Student: The target is 5-formyltetrahydrofolate cyclo-ligase from Paenibacillus: MKGIRDSLSPETRDRLSRQASDLAVECMKQYRFASMLIYLPFRSELDTWPIIQWAWSSGVQVIVPRSQRGSREMELYDLTPEASLAAGSYGIPEPDPKTAVKYGPGQVPEVIWVPGLAFDAYGGRLGYGGGYFDTLRSRLDGEAQAAGRQPRWIGIGFQEQVIPQVPMEIHDLRLDGLVTDQGWMKFETGTGEPYHGA

The starting binder is a nanobody, numbered sequentially along its chain: DVQLVESGGGLVQPGGSLRLSCAASESIFSITPMAWYRQGPGEQRELVAVILSNGNANYADSVKGRFTISRDNAKNMVYLLMSNLRPEDTAVYYCNRFNMDPWGQGTQVTVSS

Here is the predicted structure of the unmutated complex.
Amino acid sequence: MKGIRDSLSPETRDRLSRQASDLAVECMKQYRFASMLIYLPFRSELDTWPIIQWAWSSGVQVIVPRSQRGSREMELYDLTPEASLAAGSYGIPEPDPKTAVKYGPGQVPEVIWVPGLAFDAYGGRLGYGGGYFDTLRSRLDGEAQAAGRQPRWIGIGFQEQVIPQVPMEIHDLRLDGLVTDQGWMKFETGTGEPYHGA
Amino acid sequence: DVQLVESGGGLVQPGGSLRLSCAASESIFSITPMAWYRQGPGEQRELVAVILSNGNANYADSVKGRFTISRDNAKNMVYLLMSNLRPEDTAVYYCNRFNMDPWGQGTQVTVSS
Repeated sequence: MKGIRDSLSPETRDRLSRQASDLAVECMKQYRFASMLIYLPFRSELDTWPIIQWAWSSGVQVIVPRSQRGSREMELYDLTPEASLAAGSYGIPEPDPKTAVKYGPGQVPEVIWVPGLAFDAYGGRLGYGGGYFDTLRSRLDGEAQAAGRQPRWIGIGFQEQVIPQVPMEIHDLRLDGLVTDQGWMKFETGTGEPYHGA
Repeated sequence: DVQLVESGGGLVQPGGSLRLSCAASESIFSITPMAWYRQGPGEQRELVAVILSNGNANYADSVKGRFTISRDNAKNMVYLLMSNLRPEDTAVYYCNRFNMDPWGQGTQVTVSS
């Protein structure tokens, strides 16, 4: 699965990243999300910087995760245009923890952009094996109940990462939608819709 | 395509200055953070400076106050002005879009008396 991203040429990844980013921005505008949690891209990942730049220019709050080796939990930080960035574990981009503003307990982003190695058309997602987003889902479910609002969990990836069916276990995170370079779609509980746009 | 071409390296005495340039392909430049990295002999590549598309910049502690990163979005150029150079600044310098593939060839900076 990881080899699918690496098999795309850098030019193709950049073009498809822009297409996916444009569609993610359309999704943000349609739902009028005022805050988002999003990853910072690394190596051959889909480039999310166009989405972040759009969010800053539109007054949308950007929250980014920081993972630590040896823990399944991620710390969350506000990312502003004034932020200092650093190289974290294995060179992974992250907010500089010396100056970054933590995204405090009791707050829930309106949408969470979820990376993965593979996706399907039914809300299935194959992650990177650390359980970071599954653990985040458990934490935020509790906070969402207390806050009285539920975040949307939307996958983002290349269309070539979409497979017929992702093997899923009962506790795995299931997505509410998926954005690729070819379109975006909403999944409904128990009756998810197929792709739009392809 | 995505191309990164570094230039401006050379031999310089301690305390001297150099200005490195990086030409980036237009396809990604204006919306992507850009960074300078360096790799000394037998060392791992390390982050030196980062500049966001809006011009906000930050630096590694080892170069803070001596190096200045800048960008010209109209020309798709990134620069690193290095001043008060020291022998430990000797390295191949790489421009990159914040640790994403691909990488350029780099430009050699040698600080020696």

Tutor: All structures and binding outcomes here are computed rather than measured.

Student: Does M100H, in the binder's CDR3, favour or disfavour binding?

Tutor: It is predicted to disfavour binding. Met100 packs against the target's Pro41 and Asp47. Histidine gives up Asp47 but touches Phe42 and hydrogen-bonds to the backbone of Arg43 and Glu45, so added contacts alone don't explain the result. The starting design remains the baseline.

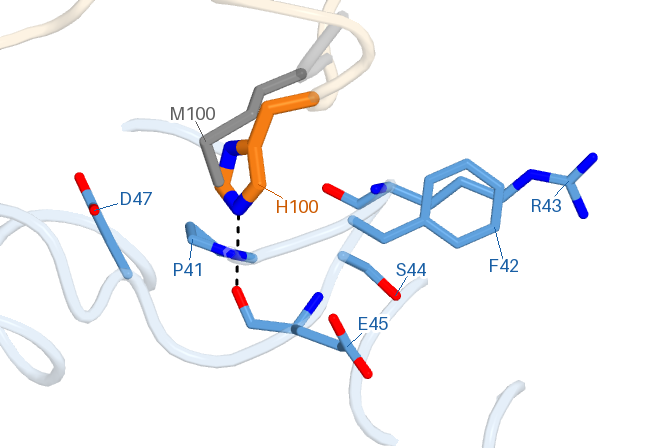
M100H, with the old side chain in gray, the new in orange, and target residues including Pro41, Arg43, Glu45 and Asp47 in blue. Throughout, dashed lines are the polar contacts of just the one model drawn; the text counts only contacts that most of the models share.

Student: Does N56R, in CDR2, compromise binding?

Tutor: Yes, severely, in the prediction. Asn56 hydrogen-bonds to the target's backbone at Pro81, Glu82 and Ala83. With arginine, no reliable pose emerges, perhaps because its long side chain cannot replace a short amide against that loop.

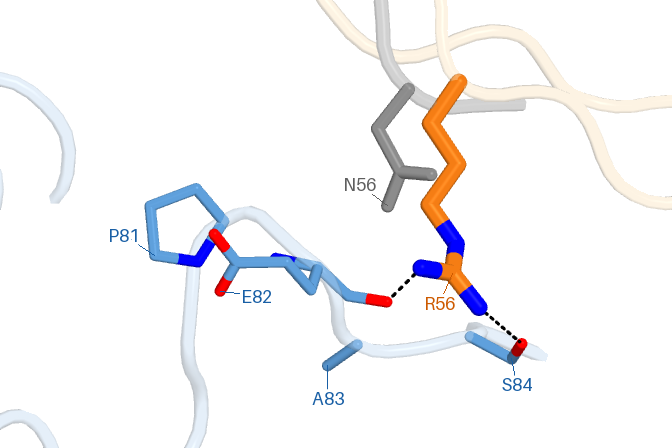
N56R beside the target's Pro81, Glu82 and Ala83.

Student: Is binding lower or higher after T32F, in CDR1?

Tutor: Much lower, as modelled. Thr32 only grazes the target's Asp47, and the variant has no dependable pose to inspect. A purely nonpolar ring may be a poor neighbour for that carboxylate.

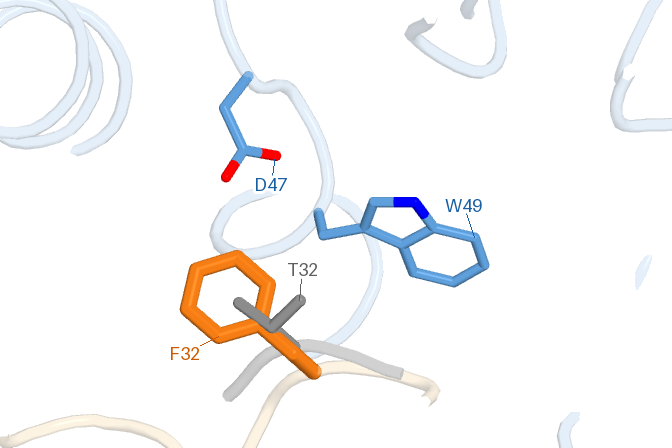
T32F near the target's Asp47 and Trp49.

Student: How does P33W, next door, affect binding?

Tutor: It is predicted to disfavour binding strongly. Pro33 rests against the target's Trp49, and with tryptophan the binder cannot be placed with confidence. The larger ring may crowd that spot, or the loop may need proline's rigidity.

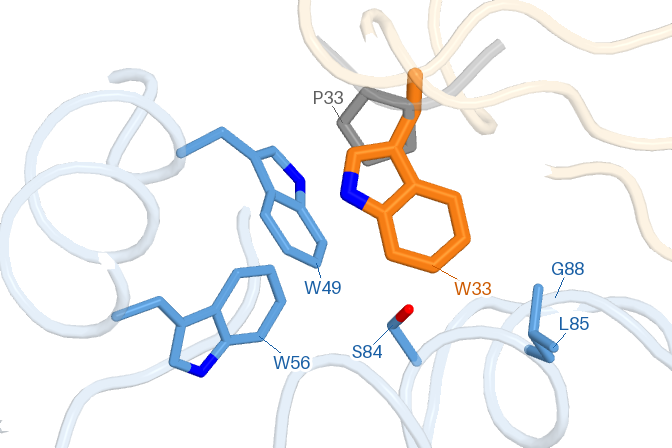
P33W with the target's Trp49, Trp56 and Leu85.

Student: Tell me if M100R compromises binding.

Tutor: It doesn't; predicted binding strengthens, and this becomes the baseline. Arginine keeps methionine's packing on the target's Pro41 and Asp47, adds Phe42, and hydrogen-bonds to the backbone of Arg43 and Glu45. Histidine makes those bonds too, so arginine's advantage may lie in its reach and its positive charge beside an acidic loop.

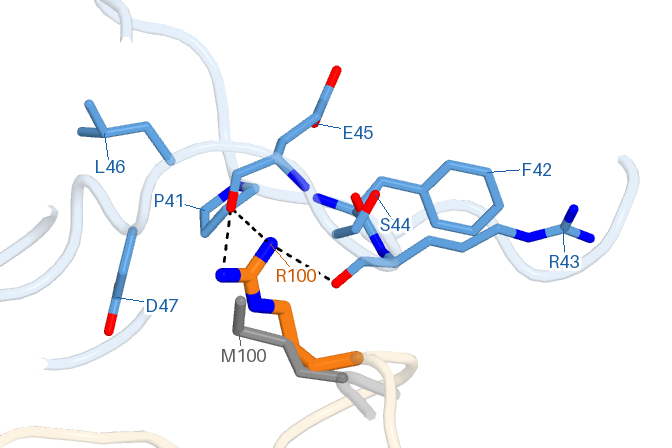
M100R along the target's loop from Pro41 to Asp47.

Student: Is binding lower or higher with R100M and D101T together?

Tutor: Lower, by prediction. Methionine loses arginine's hydrogen bonds to the target loop. Threonine keeps Asp101's backbone pairing with the target's Arg43, adds a backbone hydrogen bond to its Arg13, and removes a like charge near its Asp6. Undoing the previous gain could explain the drop, but threonine's own effect is unresolved.

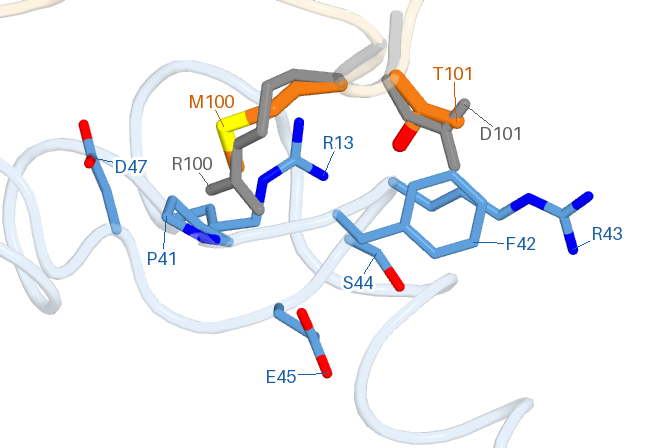
R100M and D101T with the target's Arg13, Arg43, Glu45 and Asp47.

Student: Does T32Y favour or disfavour binding?

Tutor: Neither, in the model, so Thr32 stays. Tyrosine hydrogen-bonds to the target's Asp47 and packs on it and Trp49, while the binder's Arg100 loses its Asp47 contact, possibly an even trade. A ring can fit here, then, and the hydroxyl may be what phenylalanine lacks, though the baseline has also changed.

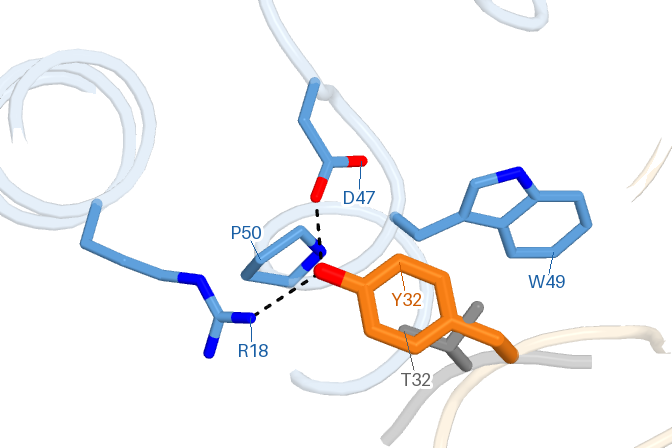
T32Y beside the target's Asp47 and Trp49.

Student: Does F98Y, in CDR3, compromise binding?

Tutor: No, it improves predicted binding and joins the baseline. The ring still packs on the target's Leu85 and Pro93, and tyrosine adds hydrogen bonds to the backbone of Ala86 and Glu94. The hydroxyl probably secures a ring that already fits. The binder's Pro33 and Val50 also gain contact with Leu85.

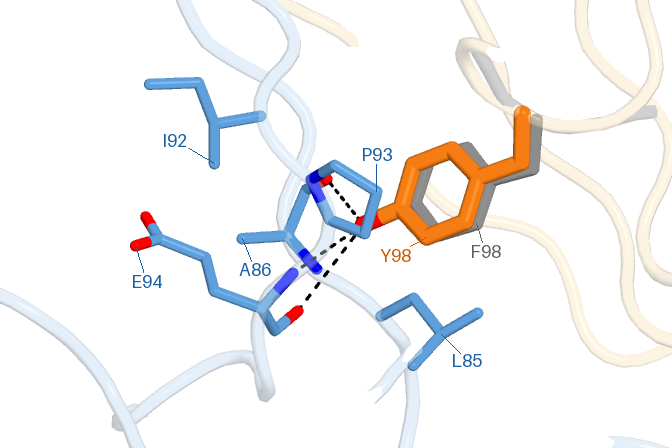
F98Y among the target's Leu85, Ala86, Pro93 and Glu94.

Student: Is binding lower or higher after I31T with Y98L?

Tutor: It is computed to be lower. In CDR1, threonine keeps isoleucine's contact with the target's Pro50 and adds Gln53. Leu98 retains only the target's Pro93, losing Leu85 and both hydrogen bonds. That loss is the likelier cause, though the mutations aren't separated.

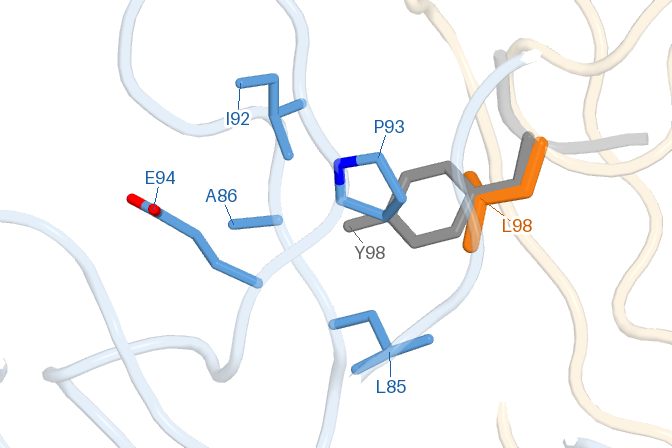
Y98L with the target's Leu85, Ala86, Pro93 and Glu94.

Student: What do M34I and L52M together do to binding?

Tutor: They favour it in the prediction, and both enter the baseline. Position 34, in CDR1, has no consistent target contact either way. In CDR2, Leu52 touches the target's Leu85, whereas methionine also reaches Trp49 and Trp56. The binder's Ile31 gains contacts with Trp49 and Gln53 as well. A flexible hydrophobic chain plausibly suits this aromatic patch, but neither mutation can take sole credit.

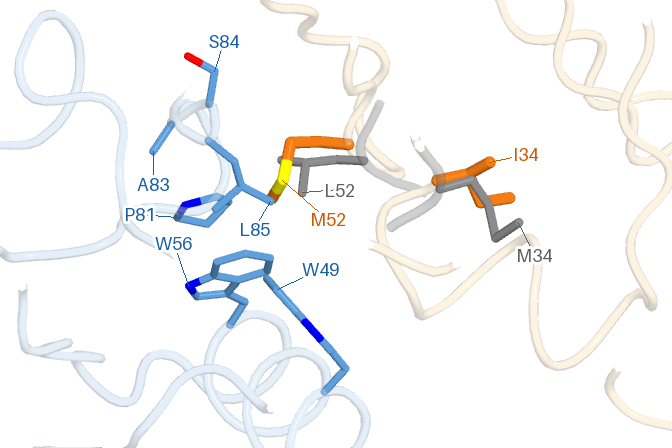
L52M and M34I, shown with the target's Trp49, Trp56 and Leu85.

Student: Tell me whether S53Y, in CDR2, compromises binding.

Tutor: Yes, predicted binding suffers. Ser53 hydrogen-bonds to the target's Gln53, while tyrosine only packs against it. That amide seems better served by a small polar partner.

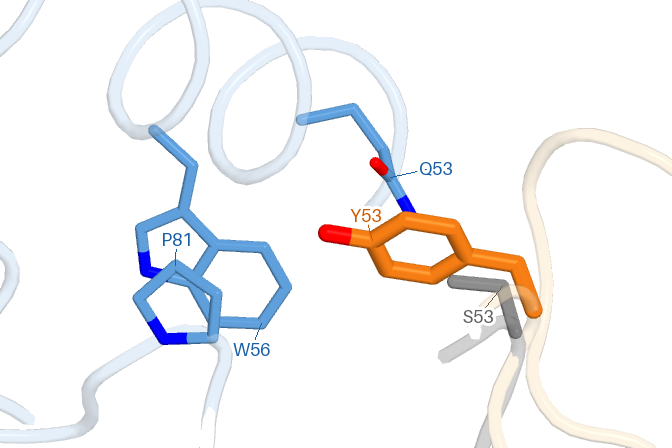
S53Y next to the target's Gln53.

Student: Is binding lower or higher with S30I and D101E?

Tutor: Far lower, the model suggests. Ser30, in CDR1, brushes the target's Gln53, and isoleucine makes no lasting contact. Glu101 keeps aspartate's contacts with the target's Arg43 and its like charge near Asp6. Elsewhere, the binder's Ile31 loses its packing on Trp49 and Pro50, and Ser53 loses its hydrogen bond. The binder may shift on that helix, but either mutation could be responsible.

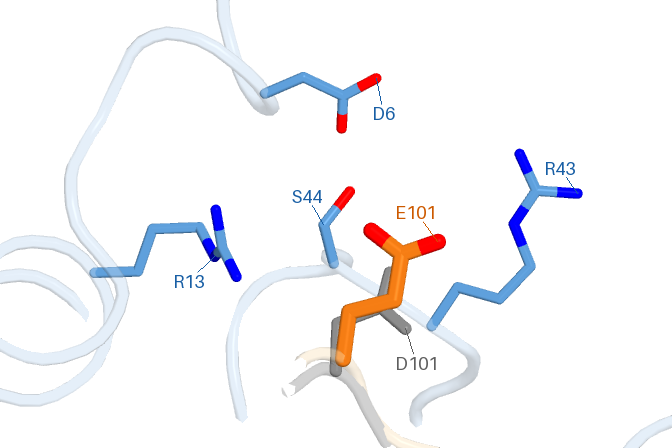
D101E near the target's Asp6, Arg13 and Arg43.

Student: Does V50L, in CDR2, favour or disfavour binding?

Tutor: It is expected to disfavour binding. Both residues pack on the target's Leu85, but with leucine the binder's Pro33 loses that contact, and its Asn58 trades the target's Ala87 and Asp96 for Ser84. The extra bulk may nudge its neighbours out of place.

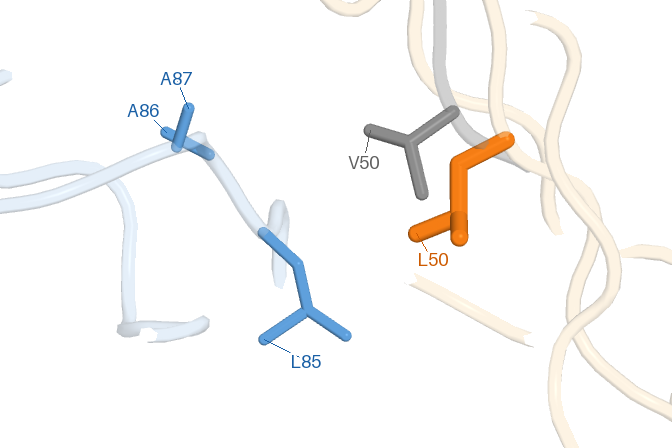
V50L against the target's Leu85, Ala86 and Ala87.

Student: Do I31Y and Y98H together compromise binding?

Tutor: Yes, predicted binding falls sharply. Tyr31 still packs on the target's Trp49 and Pro50, but touches Gln53 without isoleucine's backbone hydrogen bond. His98 keeps the target's Leu85 and Pro93 and adds Trp49, yet loses the bonds to Ala86 and Glu94. The binder's Met52 also leaves Trp56. Losing the hydroxyl at 98 probably matters, though Tyr31 may contribute.

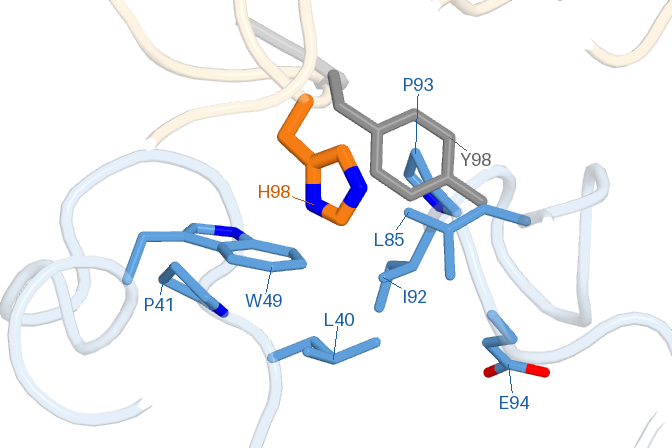
Y98H among the target's Trp49, Leu85, Pro93 and Glu94.

Student: Is binding lower or higher after N54V, in CDR2?

Tutor: Neither; the prediction is essentially unchanged, so Asn54 stays. Valine replaces a hydrogen bond to the target's Pro81 backbone with packing on that residue. The binder's Asn56 picks up a bond to the same backbone, which may compensate.

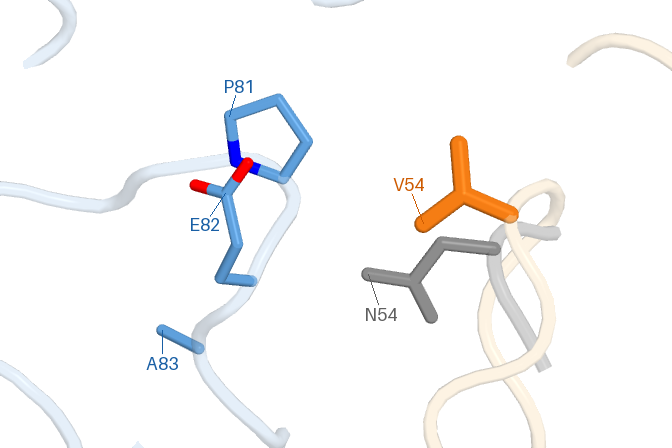
N54V beside the target's Pro81, Glu82 and Ala83.

Student: Which design is best overall?

Tutor: The one carrying M34I, L52M, F98Y and M100R. It has a confidently modelled interface and far better predicted binding than the start.

Its sequence is: DVQLVESGGGLVQPGGSLRLSCAASESIFSITPIAWYRQGPGEQRELVAVIMSNGNANYADSVKGRFTISRDNAKNMVYLLMSNLRPEDTAVYYCNRYNRDPWGQGTQVTVSS

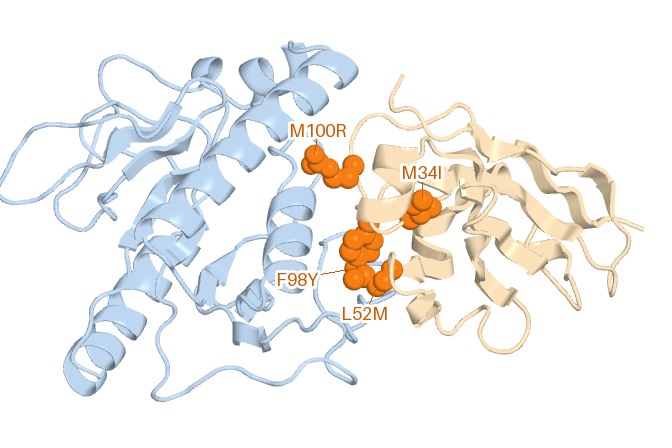
The final complex, with the target pale blue, the binder pale orange, and side chains that differ from the start as orange spheres.

Student: What does this target want from a binder?

Tutor: The predictions favour hydrophobic packing combined with hydrogen bonds to the target's loop backbones. In the binder's CDR3, they favour tyrosine at 98, its ring on the target's Leu85 and Pro93, and arginine at 100, along the loop from Pro41 to Glu45. Throughout, the binder's Asn99 and Asp101 pair backbone to backbone with the target's Arg43 in the baseline, and its Arg97 forms a salt bridge with Asp14.

The target's patch of Trp49, Trp56 and Leu85 appears to suit moderately sized hydrophobic residues: the binder's Ile31, Pro33, Val50 and Met52, the last adopted together with Ile34. Small polar side chains are favoured at binder positions 53 and 56, while 54 tolerates valine and 32 tolerates tyrosine without gain.

The predictions argue against added bulk at 33, 50, 53 and 56, phenylalanine at 32, histidine at 100, and the tested pairs that remove Tyr98 or combine Ile30 with Glu101.